Recognition of an archaeal KH domain protein by a nanobody

The target is a K Homology (KH) domain-containing protein from Archaea. Its sequence, which may cover only one domain, is: MSSSGASDGRTSAASGSLVIPGDKISSDTSDRLGHGVMKLNGEMIATKLGYVVVKAGEISITPIHTAYFPRPGDLVIAYIEGMRSNIWFIDLNAPFNAILPMSLAPMKIDYGGTRDAMNVGTTILCRVQEVDEAHSSVVTMKGMGLRKVNSGFVDTIPPHLVGTISSGTNAIINQLKDASNCRIILGANGRIWVDGEPEGIRIVRNALAFVRDNEHSTDLAGAFASHLANGNGE

The site spans several strands and their neighbouring loops, mixing hydrophobic, polar and charged side chains. All structures and binding effects described here are computed, and none has been measured.

The binder is a 117-residue nanobody that starts as: QVQLVESGGGLVQAGGSLRLSCAASGIIFKYVDMAWYRQDPGKQRALVARIKSDGGINYDDSVKGRFTISRDNAKNTVHLQMNSLKPEDTAVYYCNADDLLRRAEYWGQGTQVTVSS

Co-folded model of the target and the binder:
Amino acid sequence: MSSSGASDGRTSAASGSLVIPGDKISSDTSDRLGHGVMKLNGEMIATKLGYVVVKAGEISITPIHTAYFPRPGDLVIAYIEGMRSNIWFIDLNAPFNAILPMSLAPMKIDYGGTRDAMNVGTTILCRVQEVDEAHSSVVTMKGMGLRKVNSGFVDTIPPHLVGTISSGTNAIINQLKDASNCRIILGANGRIWVDGEPEGIRIVRNALAFVRDNEHSTDLAGAFASHLANGNGE
Amino acid sequence: QVQLVESGGGLVQAGGSLRLSCAASGIIFKYVDMAWYRQDPGKQRALVARIKSDGGINYDDSVKGRFTISRDNAKNTVHLQMNSLKPEDTAVYYCNADDLLRRAEYWGQGTQVTVSS
């Protein structure tokens, strides 16, 4: 089992594993405890059924029903989280690993030029090209509209709500575009890019916070319309 | 499931040749660095040859000029052509995969190579 720092992109020992409540995740980590993880007798123990995610020094459990499962053709908003001389490691907002090979980058790159072209923290708009049986994926930036994202704001909703906010004749996402006068791109992975004036961005941020706070509502569309009518609350 | 299956080992006289093969499944092979290691009794596994996903190749000094590693991404196989074999090449040879996509390392079961004098 090999491991290295975040810039190298190698997977931590626990990330991507399916666990049930009571399963031991790790006994020798200084990572913070996130959702679904508790510490018991010096051991980190799962308290939820789901996938282990280790990111930014935090260990958490993403429930199966809320996890993003990449599918070929998906348009996603992602971050560069590491690289080698010929590959970037990609954060898809999923418990599973992803890569962008330099052959699928939007620009021509000489061997070893990956860091100079796109460094850790770069936001990219990319498409899932292939997925293996373990849900690991290869993304591409070859195609219309796929690029580095240099402006705007990226927010996130639970991936399982993507269909809810984008469906229907007066979809929530379209109401947001109208109310905010912002450009909005909704990634299949639940990340949302927003570009516009500060007031429009505030409207979108407040609305997305409302969506997250009401993810279990039986009438999210109705509750959302009321939220917009009241000027996004306080 | 990831599987690495070695073949091509056996008994050969000194000066002879063998071709080891490793068939990989359960991975996206073109994003995997492949290698052959050997293990002598009581010792740790030692690198013999490596062929990276980008085509880069490295050999242990003891086998340069005699062994050639190659890969066939269409068939998901890696090969080790072993020429001018010597009795000291006798060992169990293991296929190794360093999977960049899954960030994990995998090993085959090993194949015995025996070189008689």

Numbering runs sequentially along each chain and follows no antibody scheme. At the outset all three binding loops meet the target: CDR1 through Ile28, Lys30 and Tyr31, CDR2 mainly through Asp54, and CDR3 through Leu100, Leu101, Arg102 and Arg103. Each candidate makes its replacements in the running best, initially this starting nanobody.

1. The first candidate changes leucine 101 to aspartate in CDR3. The leucine rests against the target's Ala98, Ile99, Ser136 and Ser137, and its backbone hydrogen-bonds to Asn97. Predicted binding is far weaker, and the starting design stays. No reliable bound arrangement emerges, plausibly because a charge is costly to bury where a hydrophobic side chain fits.

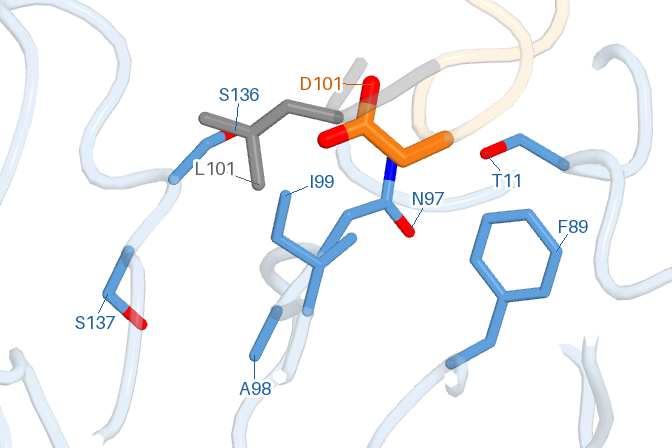
Leucine 101 to aspartate, overlaid on the earlier pose, with the old side chain gray, the new one orange and target residues including Ile99, Ser136 and Ser137 blue. Each close-up shows one of several predicted models, with close polar atoms joined by dashes; a bond that most other predictions lack is treated as absent in the text.

2. Glycine 26 to tyrosine alters a CDR1 position with no lasting target contact. The candidate is about level by the score and is not kept. The new ring only grazes the target's Glu133, apparently too peripheral a contact to matter.

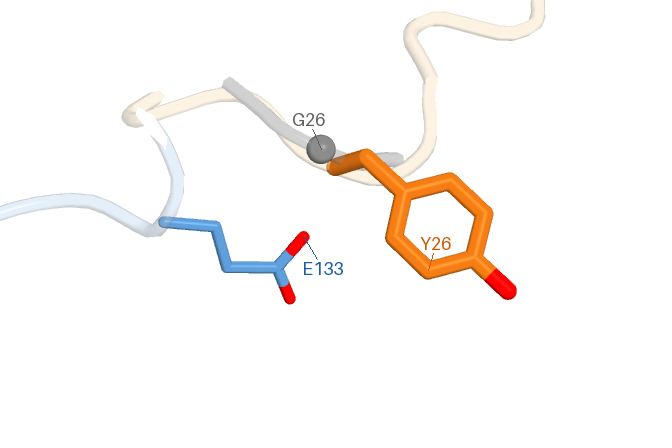
Glycine 26 to tyrosine, with the target's Glu133.

3. In CDR2, serine 53 to tyrosine replaces a residue that just brushes the target's Asn86. This is a far better predicted binder and becomes the running best. The tyrosine lies against target Asn86 and Ile87 and hydrogen-bonds to the Asn86 backbone. Elsewhere, binder Lys52 gains a hydrogen bond to target Tyr111, and binder Leu100 meets target Phe89. The ring probably covers surface that serine cannot reach.

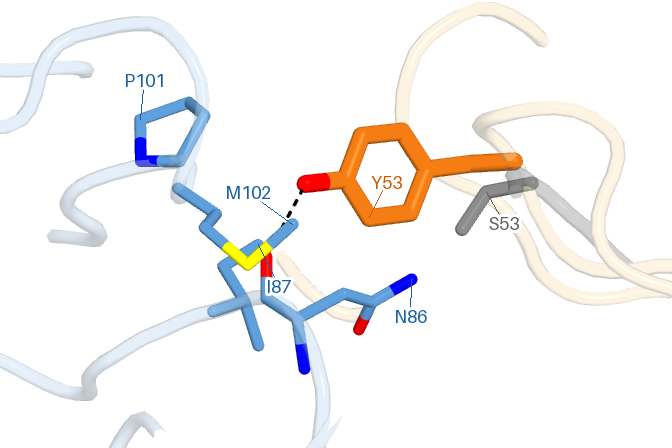
Serine 53 to tyrosine, with the target's Asn86, Ile87, Pro101 and Met102.

4. Isoleucine 28 to serine changes a CDR1 side chain that leans on the target's Asp132. The candidate is superior by the score and is carried forward. Ser28 makes no persistent contact, so the benefit may come from withdrawing a hydrophobic group from a carboxylate that prefers water.

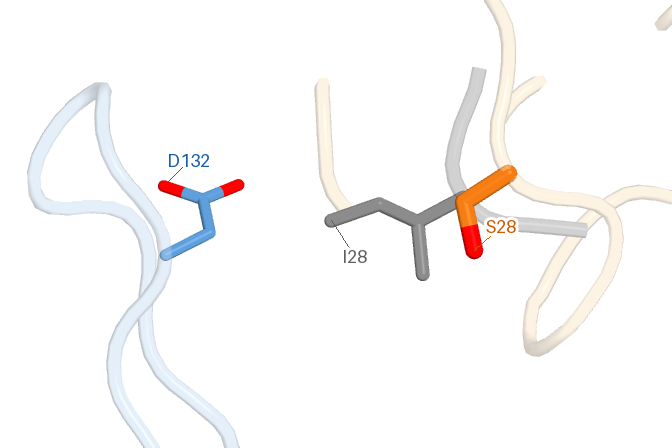
Isoleucine 28 to serine, with the target's Asp132.

5. The next replacement is lysine 52 to leucine in CDR2, where the lysine hydrogen-bonds to the target's Ser85 and Tyr111. Predicted binding is essentially unchanged, and lysine stays. The leucine sits against target Asn86 and Tyr111, while binder Tyr31, Gly56 and Arg102 gain hydrogen bonds. However, binder Tyr53 and Asp54 lose theirs to Asn86, and Asp54 also loses its packing. The gains and losses seem to cancel.

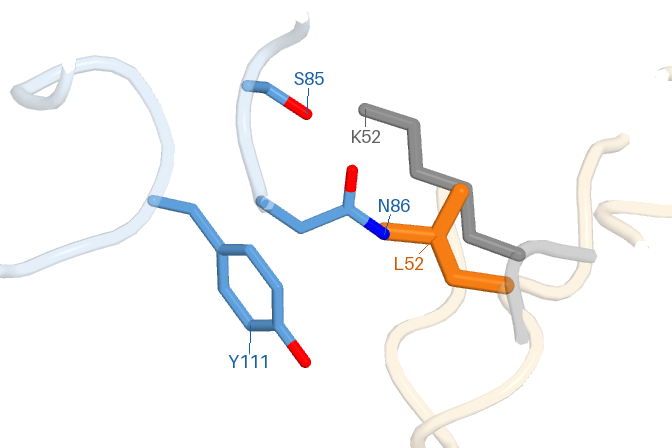
Lysine 52 to leucine, with the target's Ser85, Asn86 and Tyr111.

6. This candidate combines tyrosine 53 to phenylalanine with leucine 101 to isoleucine. The tyrosine covers target Asn86 and Ile87 and bonds to the Asn86 backbone; the leucine contacts target Ile99, Ser136 and Ser137. The result is a poorer predicted binder and is set aside. Both new residues keep those packing partners, and Ile101 adds a backbone hydrogen bond to target Asn97. The bond to Asn86 disappears, however, and binder Leu100 leaves target Phe89. The missing hydroxyl, the altered branching or both could be responsible.

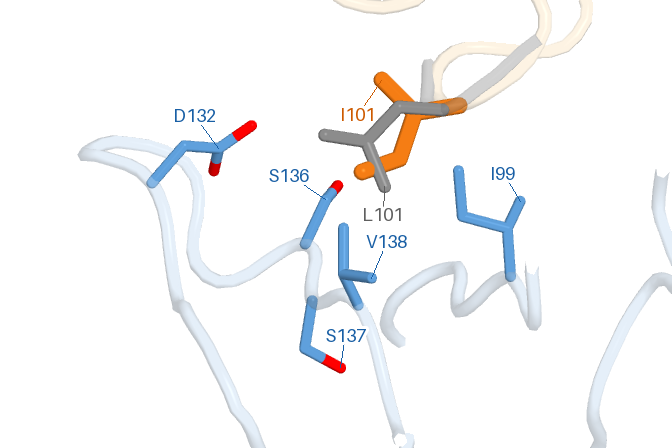
Leucine 101 to isoleucine, with target residues including Ile99, Ser136 and Ser137.

7. Lysine 30 to leucine in CDR1 accompanies glycine 56 to alanine in CDR2. The lysine forms a salt bridge with target Glu130, and the glycine lightly touches target Tyr111. By the score little changes, and neither replacement is kept. Leu30 has no stable partner, while Ala56 settles against Tyr111. Either the salt bridge is worth little or the added packing offsets its loss.

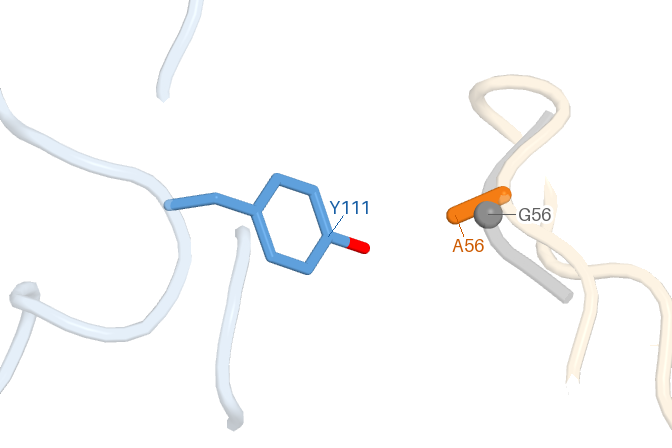
Glycine 56 to alanine, with the target's Tyr111.

8. Tyrosine 53 to asparagine is paired with arginine 103 to threonine. The tyrosine engages target Asn86 and Ile87. The CDR3 arginine lies along target Gly9, Phe89 and Asn97, forms a salt bridge with Glu81 and hydrogen-bonds to the Ala98 backbone. The candidate is far inferior by the score, and the running best stands. The nanobody cannot be placed with confidence, so new contacts are unknown. Shortening both side chains probably removes support from two loops at once.

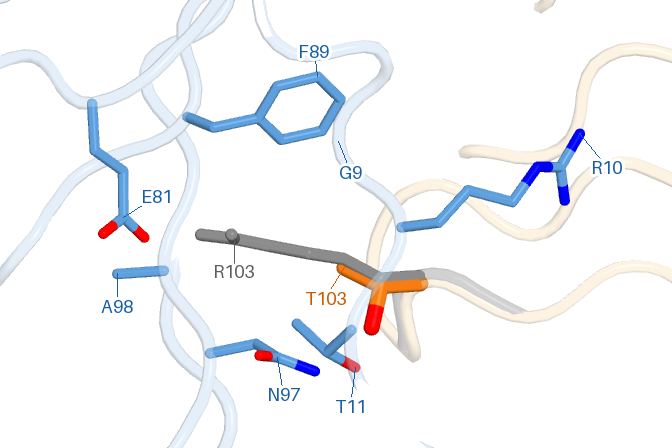
Arginine 103 to threonine, overlaid on the earlier pose, with target residues including Glu81, Phe89, Asn97 and Ala98.

9. Tyrosine 31 to phenylalanine modifies the CDR1 ring that rests on the target's Ile99, Pro101 and Val138. The candidate is a comparable predicted binder, and tyrosine is retained. Phenylalanine touches the same hydrophobic residues, suggesting that the hydroxyl contributes little here.

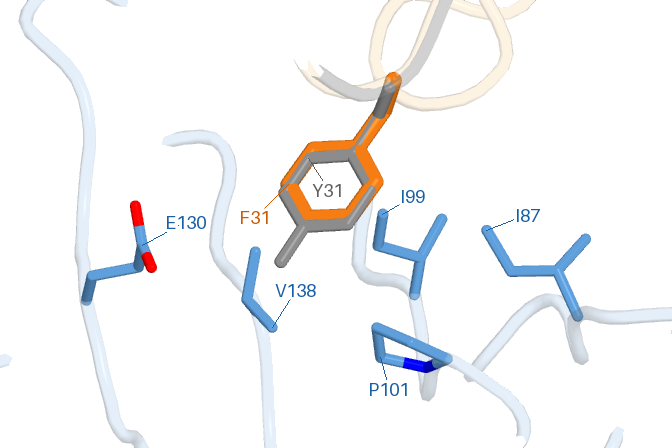
Tyrosine 31 to phenylalanine, with target residues including Ile99, Pro101 and Val138.

10. Tyrosine 53 to tryptophan exchanges the ring that covers target Asn86 and Ile87 and bonds to the Asn86 backbone. Predicted binding is about the same, so the running best remains. Tryptophan contacts both residues, hydrogen-bonds to Asn86 and extends to target Pro101. Either aromatic side chain, each carrying a hydrogen-bond donor, appears to suit this partly polar surface.

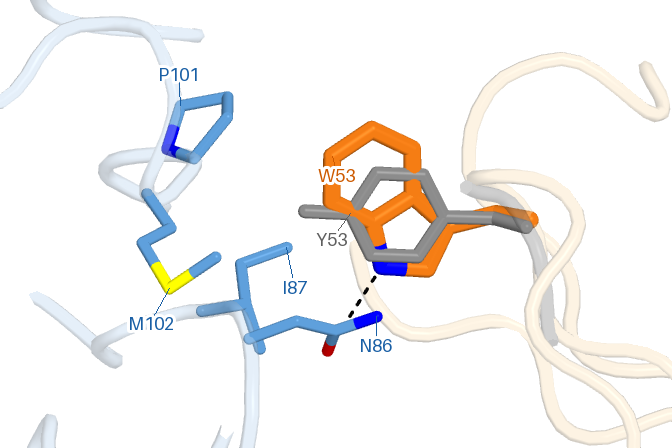
Tyrosine 53 to tryptophan, with the target's Asn86, Ile87, Pro101 and Met102.

11. Tyrosine 53 to asparagine now comes alone, again replacing the ring on target Asn86 and Ile87. Predicted binding is weaker, and the replacement is dropped. Asparagine scarcely reaches Asn86, so polarity without a ring's reach seems insufficient. The loss is smaller than in candidate 8, which implies that replacing Arg103 adds to the damage there.

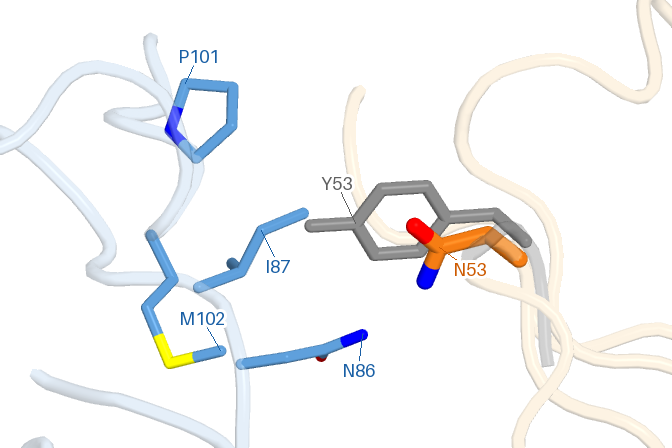
Tyrosine 53 to asparagine, with the target's Asn86, Ile87, Pro101 and Met102.

12. Serine 28 to alanine revisits a CDR1 residue that now has no regular target partner. The two designs are much alike by the score, and serine stays. Alanine also remains clear of the target, supporting the idea that candidate 4 benefits from removing isoleucine more than from adding a hydroxyl.

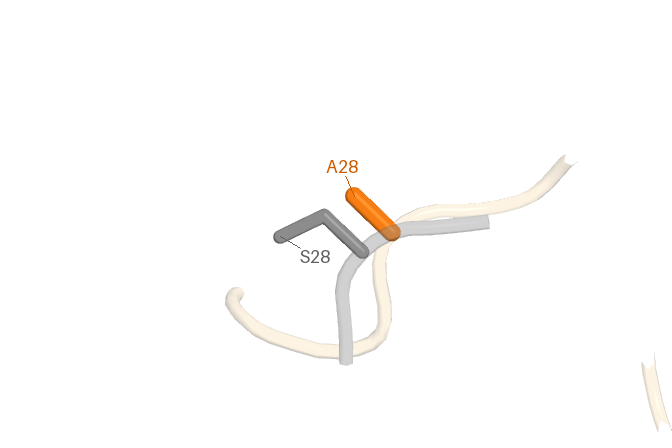
Serine 28 to alanine, with no target residue near enough to draw.

13. Tyrosine 31 to valine replaces the ring lying across target Ile99, Pro101 and Val138. This is a far poorer predicted binder and is discarded. Valine keeps only Ile99, and binder Leu101 loses contact with target Ser137. Since phenylalanine is tolerated, this patch probably needs a ring's breadth as well as its hydrophobicity.

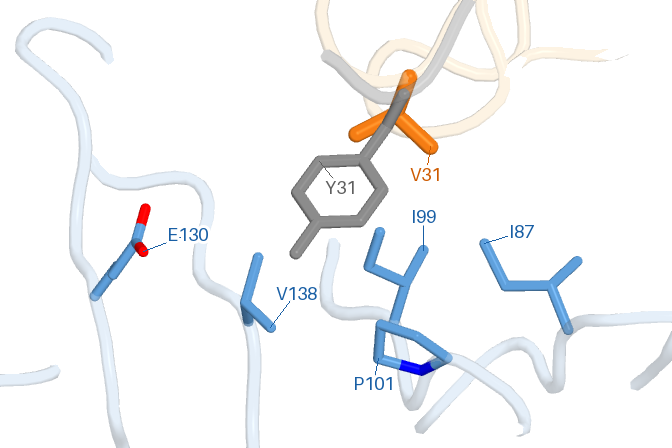
Tyrosine 31 to valine, with target residues including Ile99, Pro101 and Val138.

14. Valine 32 to serine in CDR1 comes with arginine 102 to histidine in CDR3. The valine has no sustained target contact. The arginine forms salt bridges with target Asp132 and Glu133, touches Ala134 and bonds through its backbone to Asn97. Predicted binding is stronger, and both replacements enter the running best. His102 keeps the backbone bond and hydrogen-bonds to Asp132, Ser32 stays off the target, and binder Tyr53 now reaches target Pro101. The contacts do not readily explain a gain despite lost salt bridges, and neither replacement can be credited alone.

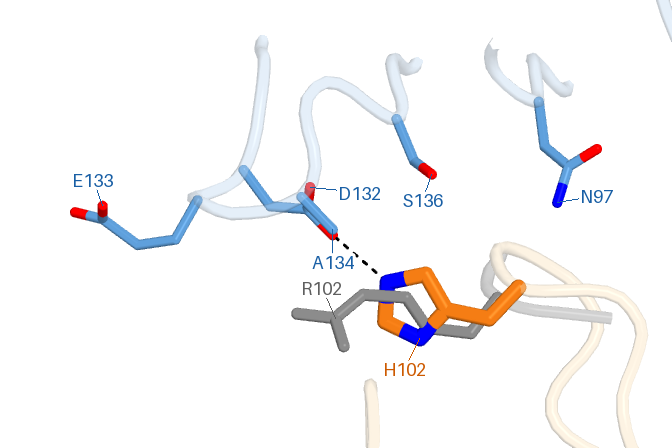
Arginine 102 to histidine, with target residues including Asn97, Asp132 and Glu133.

15. Aspartate 33 to asparagine in CDR1 joins aspartate 54 to glycine in CDR2. Asp33 skims target Arg84, while Asp54 lies against target Asn86 and hydrogen-bonds to it. The candidate is inferior by the score and is not adopted. The nanobody shifts, with Asn33 bonding to Asn86 and Gly54 losing steady contact. Binder Tyr53 trades its bond to the Asn86 backbone for others with target Asn86 and Ser103, and binder Leu100 meets Arg84. The shifted fit may be poorer, or glycine may loosen CDR2, but the two replacements cannot be separated.

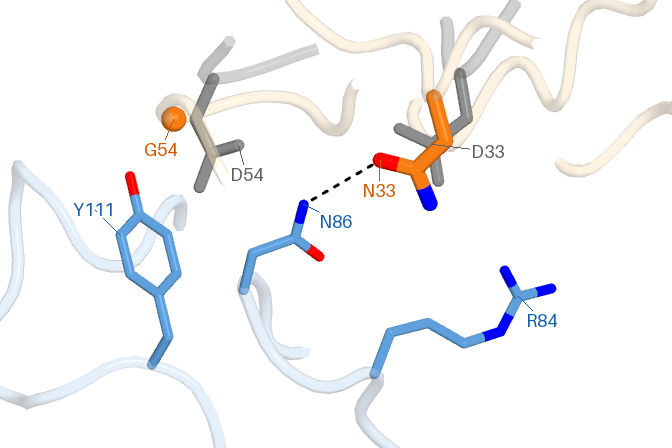
Aspartate 54 to glycine and aspartate 33 to asparagine, with the target's Arg84, Asn86 and Tyr111.

The overall best is candidate 14, a far better predicted binder than the start, with a confidently modelled interface. It carries isoleucine 28 to serine, valine 32 to serine, serine 53 to tyrosine and arginine 102 to histidine: QVQLVESGGGLVQAGGSLRLSCAASGISFKYSDMAWYRQDPGKQRALVARIKYDGGINYDDSVKGRFTISRDNAKNTVHLQMNSLKPEDTAVYYCNADDLLHRAEYWGQGTQVTVSS

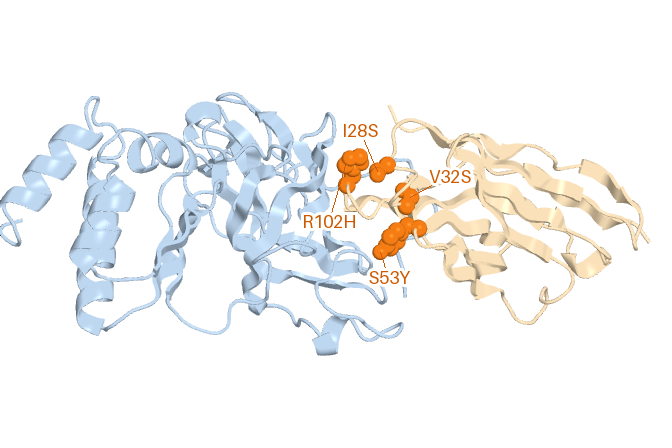
The whole final complex, with the target pale blue, the binder pale orange and side chains that differ from the start as orange spheres.

The predictions favor a binder with two aromatic anchors. Position 31 takes tyrosine or phenylalanine over target Ile99, Pro101 and Val138. Position 53 takes tyrosine or tryptophan, covering target Asn86 and Ile87 while hydrogen-bonding to Asn86. In CDR3, Leu100 meets target Ile87 and Phe89, Leu101 fits against target Ile99, Ser136 and Ser137, and the long, positive Arg103 lies on target Phe89 and pairs with Glu81.

Around this core, the preferred design has a small residue at 28 and Ser32 together with His102. Its Lys52, Asp54 and Asp98 make polar contacts with target Tyr111, Asn86 and Arg84, respectively. The predictions disfavor aspartate at 101, isoleucine at 28, small side chains at 31 or 53 and probably a short one at 103, along with the paired replacements of candidates 6 and 15.